# Mutating a nanobody against an anti-sigma factor antagonist

The target is an anti-sigma factor antagonist from Actinoplanes, and the binder is a 124-residue nanobody.

Target sequence: MLPAPLWSAQVAAHDHTHTVTITGELDLHGADALRLLLIAELDTGDLSTVIADLADVTFLDSAALGALIRAYQHADDTGRQFLVRNPSRPVQRILEITGVNDILNPPADIKE

Starting nanobody: QVQLVESGGGLVQAGGSLRLSCAASRRSFNISIMAWFRQAPGKEREFVAKINIDDGSTTYGDSVKGRFTISRDNAEYLVYLQMDSLKPEDTAVYYCAAEDREKVGDTYLVRVYWGQGTQVTVSS

The two are predicted to dock like this:
Amino acid sequence: MLPAPLWSAQVAAHDHTHTVTITGELDLHGADALRLLLIAELDTGDLSTVIADLADVTFLDSAALGALIRAYQHADDTGRQFLVRNPSRPVQRILEITGVNDILNPPADIKE
Amino acid sequence: QVQLVESGGGLVQAGGSLRLSCAASRRSFNISIMAWFRQAPGKEREFVAKINIDDGSTTYGDSVKGRFTISRDNAEYLVYLQMDSLKPEDTAVYYCAAEDREKVGDTYLVRVYWGQGTQVTVSS
């Protein structure tokens, strides 16, 4: 018996970008569901970019971080872009400490 | 509410084959993705394969590419996982998952539902 998830996700499509807004606390079970959701979005035929909007994410453990890293790798392997945006300060610190902030959450206009 | 029922698990010798089935509730037709995950004792759940119900496209985890095939039955929300060239490392509880999308204004609320799992044991 699996418990109800402590989180939710909403997908908004605009042009060739899908923004996945994630709300809540991502534990181990949420990380598995997040992994499926992100892989499925990245495999969408007309898509170029998936953005995970983390503004309402209150907790991010190592399993959930692993799901984000796997989404980045999947995007890179298939010629698509995966980014995270709007991490809260605690989530931002996790991204910085683990060394993945520059690849998952690059500054806007980083190309220039 | 989406209900998922897995079947087809069992004991098989290394090098053998097994076919898993997963049925989703017909009354919940917002499902666009069905997938298989697996969990070996003491390990995190691992992505195995997914299929887009609408267009049939598939994605596989690296550890099963070339050995496992996910497919669908167009008449029902039925999904199969054909597992060939099985190894002892494939021993796990296999979980069916479905991704449901509900339109909410201009967005979609996404939910993931899980089945109860079916045991696959591959003996050496």
């Amino acid at each position: 018996m699996l418990p109800a998830p402590l989180w939710s996700a909403q997908v908004a499509a605009h042009d060739h970008t899908h923004t996945v807004t994630i709300t809540g606390e991502l534990d181990l079970h949420g990380a598995d569901a997040l992994r499926l959701l992100l892989i499925a979005e990245l495999d969408t035929g007309d898509l170029s970019t998936v953005i995970a909007d983390l503004a309402d994410v209150t907790f991010l453990d190592s399993a959930a971080l692993g799901a984000l890293i796997r989404a980045y790798q999947h995007a890179d392997d298939t010629g698509r872009q995966f980014l995270v945006r709007n991490p809260s300060r605690p989530v931002q610190r996790i991204l910085e400490i683990t060394g993945v902030n520059d690849i998952l959450n690059p500054p806007a206009d980083i190309k220039e | 509410q989406v209900q998922l029922v897995e079947s087809g698990g069992g004991l098989v010798q290394a090098g053998g084959s097994l076919r898993l089935s997963c049925a989703a509730s017909r009354r919940s037709f917002n499902i666009s993705i069905m997938a298989w995950f697996r969990q070996a004792p003491g390990k995190e759940r691992e992505f195995v394969a997914k299929i887009n119900i609408d267009d049939g496209s598939t994605t596989y985890g690296d550890s099963v590419k070339g050995r496992f095939t996910i497919s669908r039955d167009n008449a029902e929300y039925l999904v199969y996982l054909q597992m060939d060239s099985l190894k002892p490392e494939d021993t796990a509880v296999y979980y069916c998952a479905a991704e449901d999308r509900e339109k909410v204004g201009d967005t979609y609320l996404v939910r993931v539902y899980w089945g109860q799992g079916t045991q696959v044991t591959v003996s050496s």

Numbering is sequential along each chain rather than an antibody scheme, and residues belong to the nanobody unless labelled as the target's. Every structure, and every verdict on whether binding rises, falls or holds, comes from computation rather than measurement.

The nanobody sits across a helix and a strand. Framework residues F37, R45, F47 and W114, with I33 and A35 of CDR1, cover the helix from target D32 to A40. In CDR2, K50 and T59 meet target D43. In CDR3, R101 pairs with target E41, while Y108 and V110 make backbone hydrogen bonds to the strand at target V11 and A9.

Each candidate is compared with the parent, the best design so far. Its mutations carry forward only if it becomes the new parent.

## 1. R101N and T107V

R101N with T107V is predicted to impair binding severely, leaving no reliable pose. Neutral asparagine cannot keep the salt bridge to target E41, and valine removes a hydroxyl beside target A12. Either could contribute.

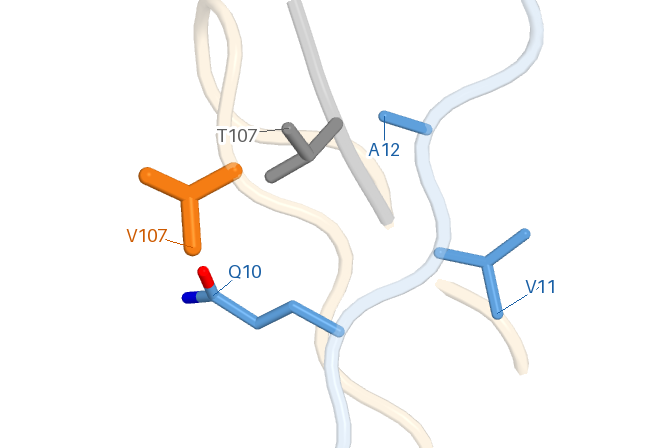
T107V, laid onto the parent's pose near target Q10, V11 and A12, with the old side chain gray, the new one orange and target residues blue. These views use one predicted model apiece and draw its polar contacts as dashes; the discussion ignores those that don't recur across predictions.

## 2. I33V, K50G and Y108E

The set I33V, K50G and Y108E is computed to be highly unfavorable, with no dependable placement. Glycine strips away a lysine that lay along target L36, I39 and A40 and paired with target D43. That is a plausible cause, though positions 33 and 108 change too.

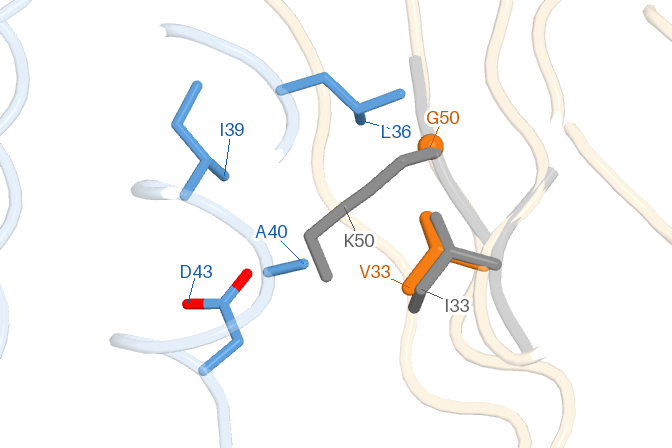
K50G and I33V, laid onto the parent's pose beside target L36, I39, A40 and D43.

## 3. R101Q and L109I

Combining R101Q and L109I is predicted to impair binding sharply, and the pose becomes uncertain. L109 only grazed the strand, so suspicion falls on the charge lost opposite target E41.

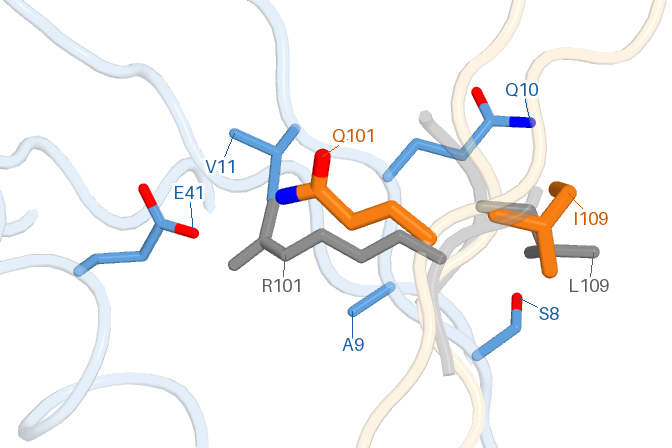
R101Q and L109I, laid onto the parent's pose near target A9, Q10 and E41.

## 4. S32A, E99F and T107S

Together, S32A, E99F and T107S are computed to be very unfavorable. S32 had no stable target contact. Phenylalanine removes a like charge near target E41 but adds bulk, and serine offers less to target A12. No trustworthy pose shows which matters.

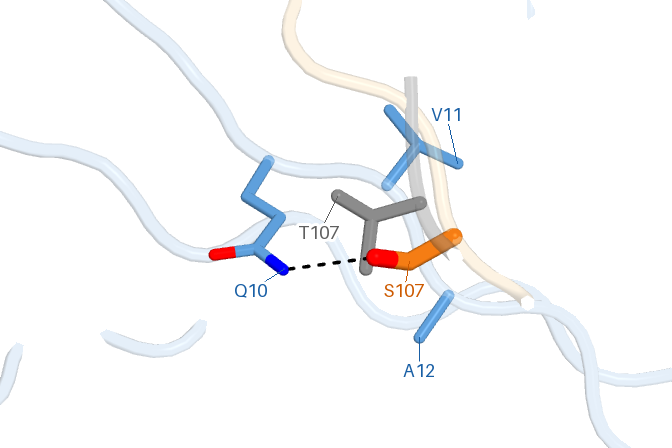
T107S beside target Q10, V11 and A12.

## 5. E99F and T107S

E99F and T107S, this time keeping S32, are predicted to impair binding heavily, again without a settled pose. The loss therefore does not require S32A. Any relief of repulsion from target E41 seems outweighed by the new ring, the trimmed threonine or both.

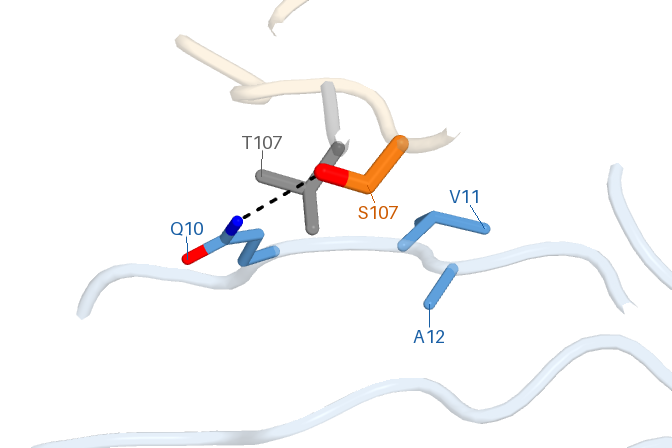
T107S with target Q10, V11 and A12.

## 6. R101N and V112L

Pairing R101N with V112L is computed to be strongly unfavorable, and the model cannot place the binder with confidence. The bridge to target E41 is again sacrificed, while the longer leucine may crowd target A33, where valine rested.

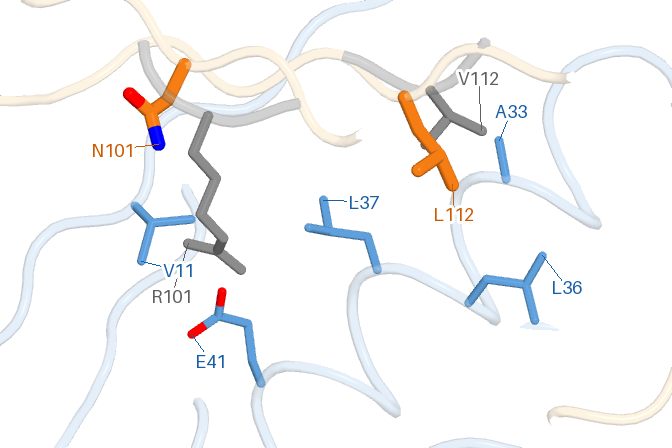
V112L and R101N near target A33, L36, L37 and E41.

## 7. A35T and T107M

With A35T and T107M, binding is predicted to be greatly impaired and no clear pose emerges. Both enlarge side chains already in contact: A35 with target L36, and T107 with target A12. One or both sites may lack room.

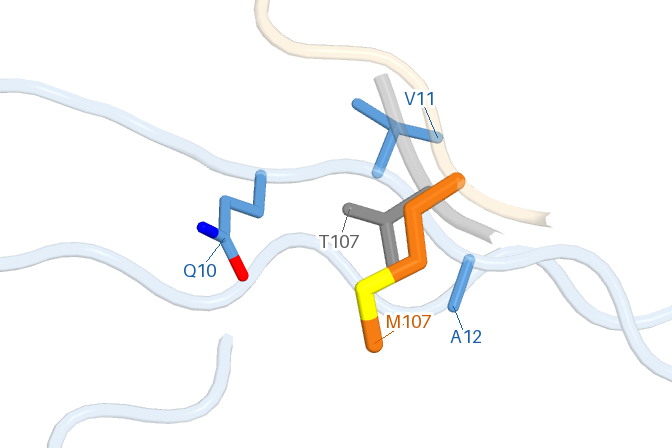
T107M near target Q10, V11 and A12.

## 8. E99Y, Y108D and V112S

The trio E99Y, Y108D and V112S is computed to be deeply unfavorable, leaving the complex ill-defined. Position 99 again gains a ring, and serine puts a polar group against nonpolar target A33. Y108 bonded through its backbone, but aspartate tends to disfavor strand geometry.

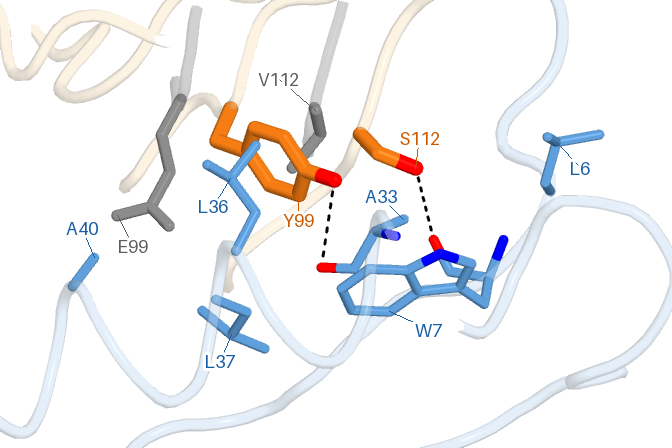
E99Y and V112S near target A33, L36, L37 and A40.

## 9. I33S, E99Y and D100N

Introducing I33S, E99Y and D100N is predicted to impair binding drastically, with no credible pose. Serine gives up the hydrophobic bulk against target A40, while D100 had no lasting contact. Aromatics at 99 keep accompanying large losses, although never alone.

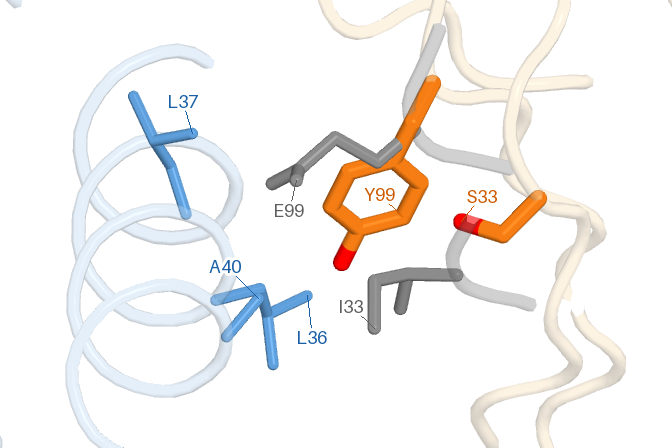
E99Y and I33S near target L36, L37 and A40.

## 10. K50Y, T107Q and Y108R

K50Y, T107Q and Y108R are computed to be unfavorable as a group. Tyrosine still touches target L36 and I39, but loses target A40 and trades the salt bridge with target D43 for a hydrogen bond. F47 also leaves target I39.

Q107 stays against target A12, and R108 keeps the backbone bond while adding a salt bridge to target E41. The losses along the helix may outweigh that gain.

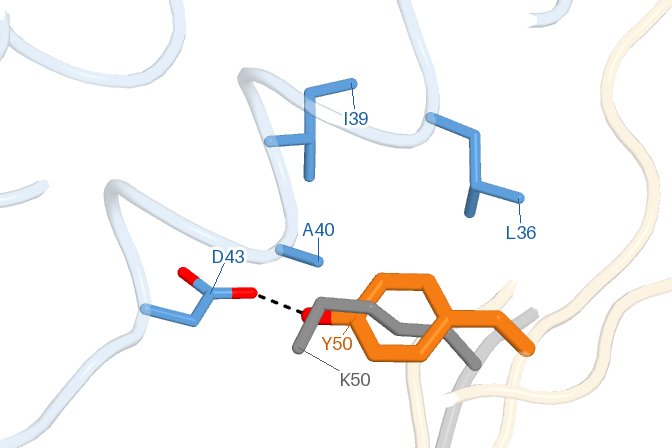
K50Y beside target L36, I39, A40 and D43.

## 11. I33L, V104Q and V112L

The mutations I33L, V104Q and V112L are predicted to impair binding severely, and the pose is unreliable. V104 only brushed target Q10. The leucines remain hydrophobic but change the shapes facing target A40 and A33, which may spoil a close fit.

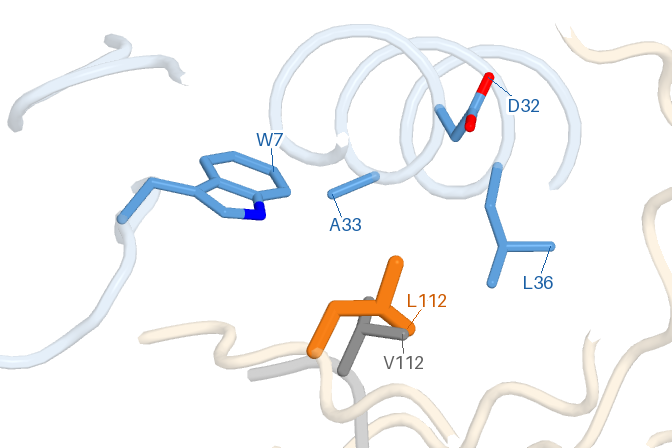
V112L near target W7, D32, A33 and L36.

## 12. F29D and L109E

F29D with L109E is predicted to improve binding, and this candidate becomes the parent. Where leucine skimmed the strand, glutamate lies against target Q10 and hydrogen-bonds to it, a natural match for a glutamine.

Position 29 has no steady contact in either form, so L109E is the likelier contributor, though it is not isolated. Elsewhere, E99 is no longer close to target E41, and V110 loses its packing against target V11.

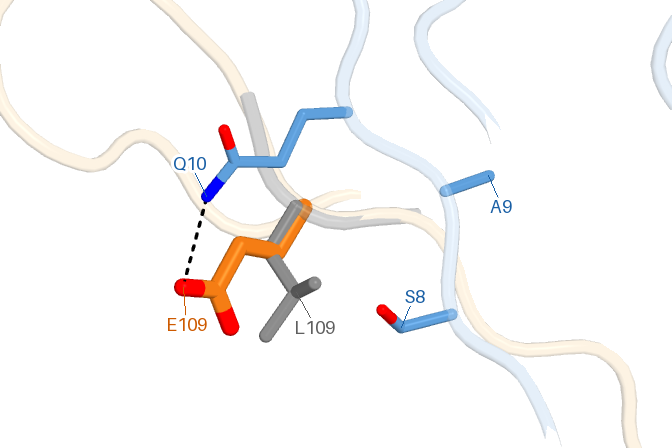
L109E beside target S8, A9 and Q10.

## 13. N52Y and E99V

Adding N52Y and E99V is computed to be highly unfavorable, with no convincing pose. In the parent, N52 has no stable contact and E99 only grazes target L36, L37 and A40. These contacts do not explain the loss.

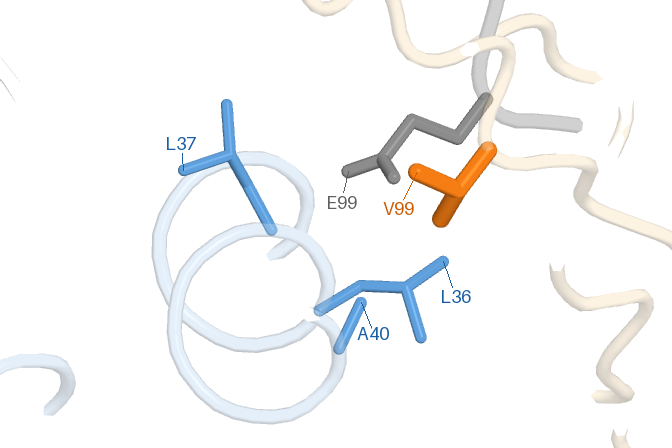
E99V near target L36, L37 and A40.

## 14. T59E, T107S and E109N

The combination of T59E, T107S and E109N is predicted to impair binding sharply and leaves the placement in doubt. T59 hydrogen-bonded to target D43, which glutamate would probably repel. The shorter S107 and N109 may also reach target A12 and Q10 less well.

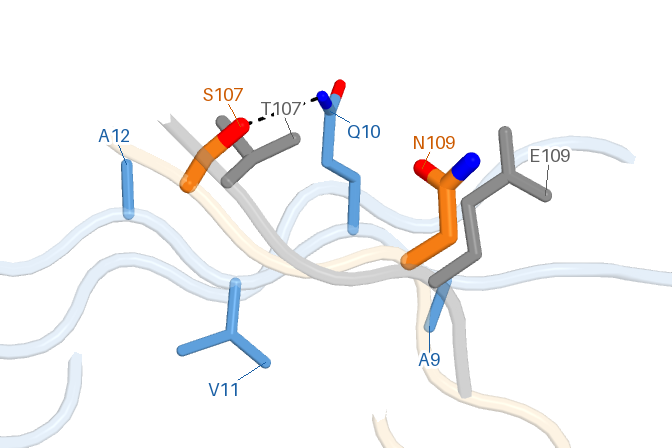
T107S and E109N along target A9, Q10, V11 and A12.

## 15. I33V, S57R and E99V

I33V, S57R and E99V are together computed to be favorable and give the new parent. V99 rests against target L36 and A40, a nonpolar patch that glutamate only grazed. V33 keeps its contact with target A40, and V110 regains target V11.

The gain comes even though T59 loses its hydrogen bond and R57 lies near the like-charged target R80. E99V also appears in candidate 13, so its value seems to depend on the accompanying mutations.

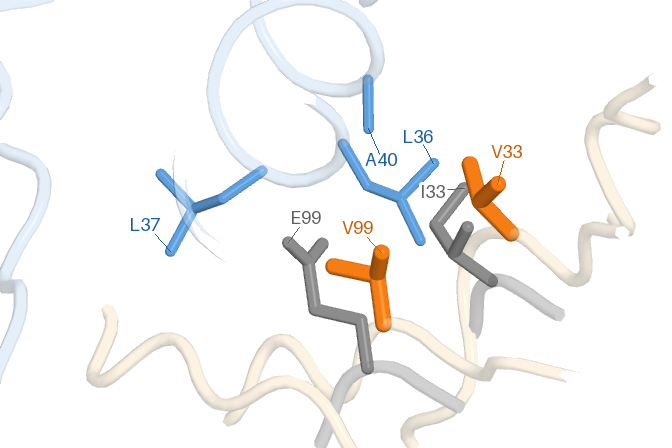
E99V and I33V beside target L36, L37 and A40.

## 16. R101K, Y108L and V110A

Making R101K, Y108L and V110A is predicted to impair binding. Lysine preserves the salt bridge to target E41, both backbone bonds survive, and T107 gains a hydrogen bond to target Q10. However, A110 touches target L37 without reaching target V11, so thinner hydrophobic packing is a possible cause.

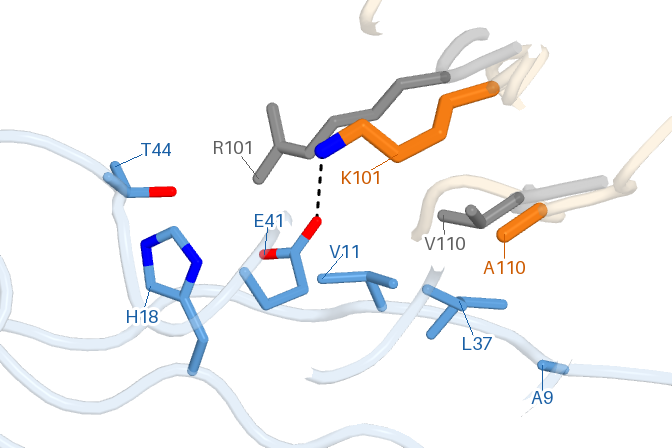
V110A and R101K near target A9, V11, L37 and E41.

## 17. T59P, A97S and V110H

T59P, A97S and V110H are computed to be very unfavorable, yielding no reliable pose. T59 and A97 touched the target only lightly, though proline could distort the nanobody's own strand. Histidine is larger and more polar than valine and may fit poorly between target V11 and L37.

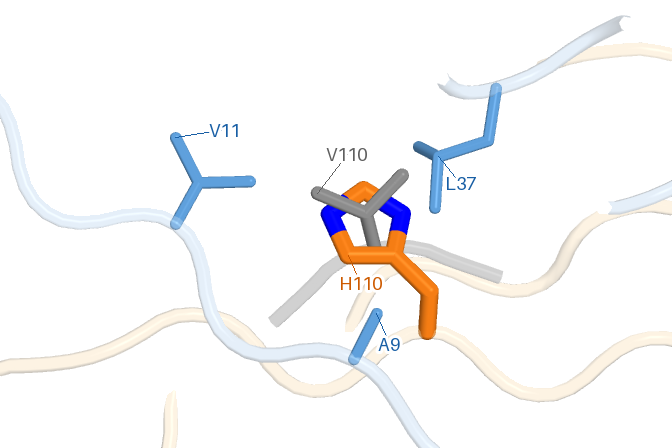
V110H beside target A9, V11 and L37.

## 18. N52Y, D100W and R111A

The set N52Y, D100W and R111A is predicted to improve binding and becomes the parent. Asparagine scarcely reached target D43, whereas the longer tyrosine lies against it and forms a hydrogen bond. W100 makes no steady contact, and A111 just brushes target L37.

V110 gains packing against target A9, while V33, F37 and F47 lose contact with target A40, L36 and R35, respectively. Y52 offers the clearest explanation, but candidate 13 shows that it does not guarantee a gain.

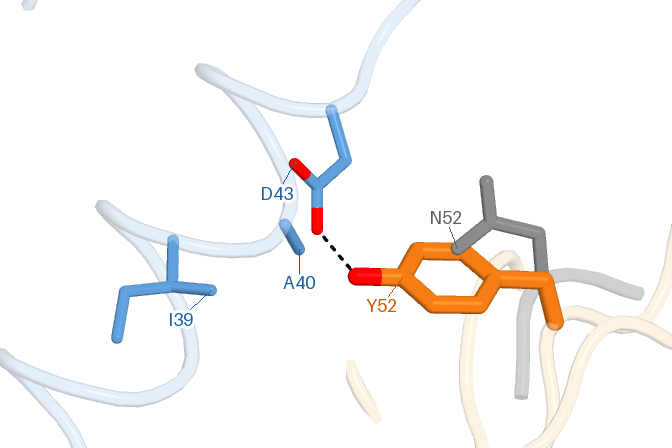
N52Y beside target I39, A40 and D43.

## The resulting design

Candidate 18 is the best overall, carrying F29D, I33V, N52Y, S57R, E99V, D100W, L109E and R111A. Its interface is confidently modelled, and it is predicted to bind far better than the starting nanobody.

Final sequence: QVQLVESGGGLVQAGGSLRLSCAASRRSDNISVMAWFRQAPGKEREFVAKIYIDDGRTTYGDSVKGRFTISRDNAEYLVYLQMDSLKPEDTAVYYCAAVWREKVGDTYEVAVYWGQGTQVTVSS

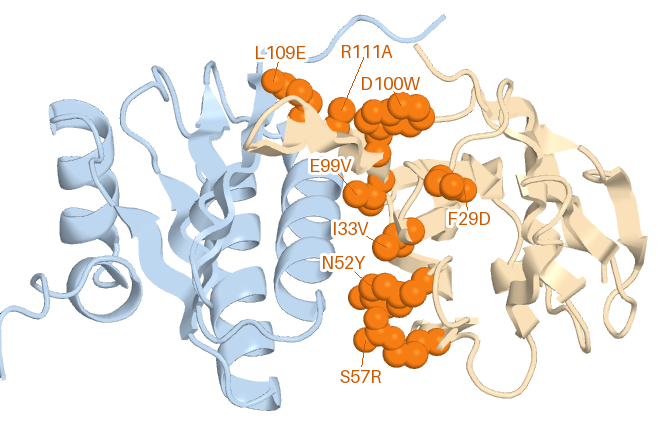
The final complex, with the target pale blue, the nanobody pale orange and side chains that differ from the start as orange spheres.

## What this target wants

Mutations were always tested in groups, so preferences at single positions are inferences. Along the helix, the predictions favor compact nonpolar side chains: A35, V99 and V112 cover target A33, L36, L37 and A40. Around that patch, they favor partners for the acidic residues, with R45 at target D32, R101 at target E41 and Y52 at target D43. F37 and W114 add aromatic packing near target D32.

Along the strand, they favor backbone pairing through positions 108 and 110, with valine at 110 to span target A9, V11 and L37. T107 and E109 supply hydrogen bonds to target Q10.

The predictions disfavor designs with a neutral residue at 101, an aromatic at 99, or replacements for K50, T107, V110 or V112. They also favor judging combinations as a whole, since N52Y and E99V fare badly as a pair on an earlier parent yet both belong to the best design.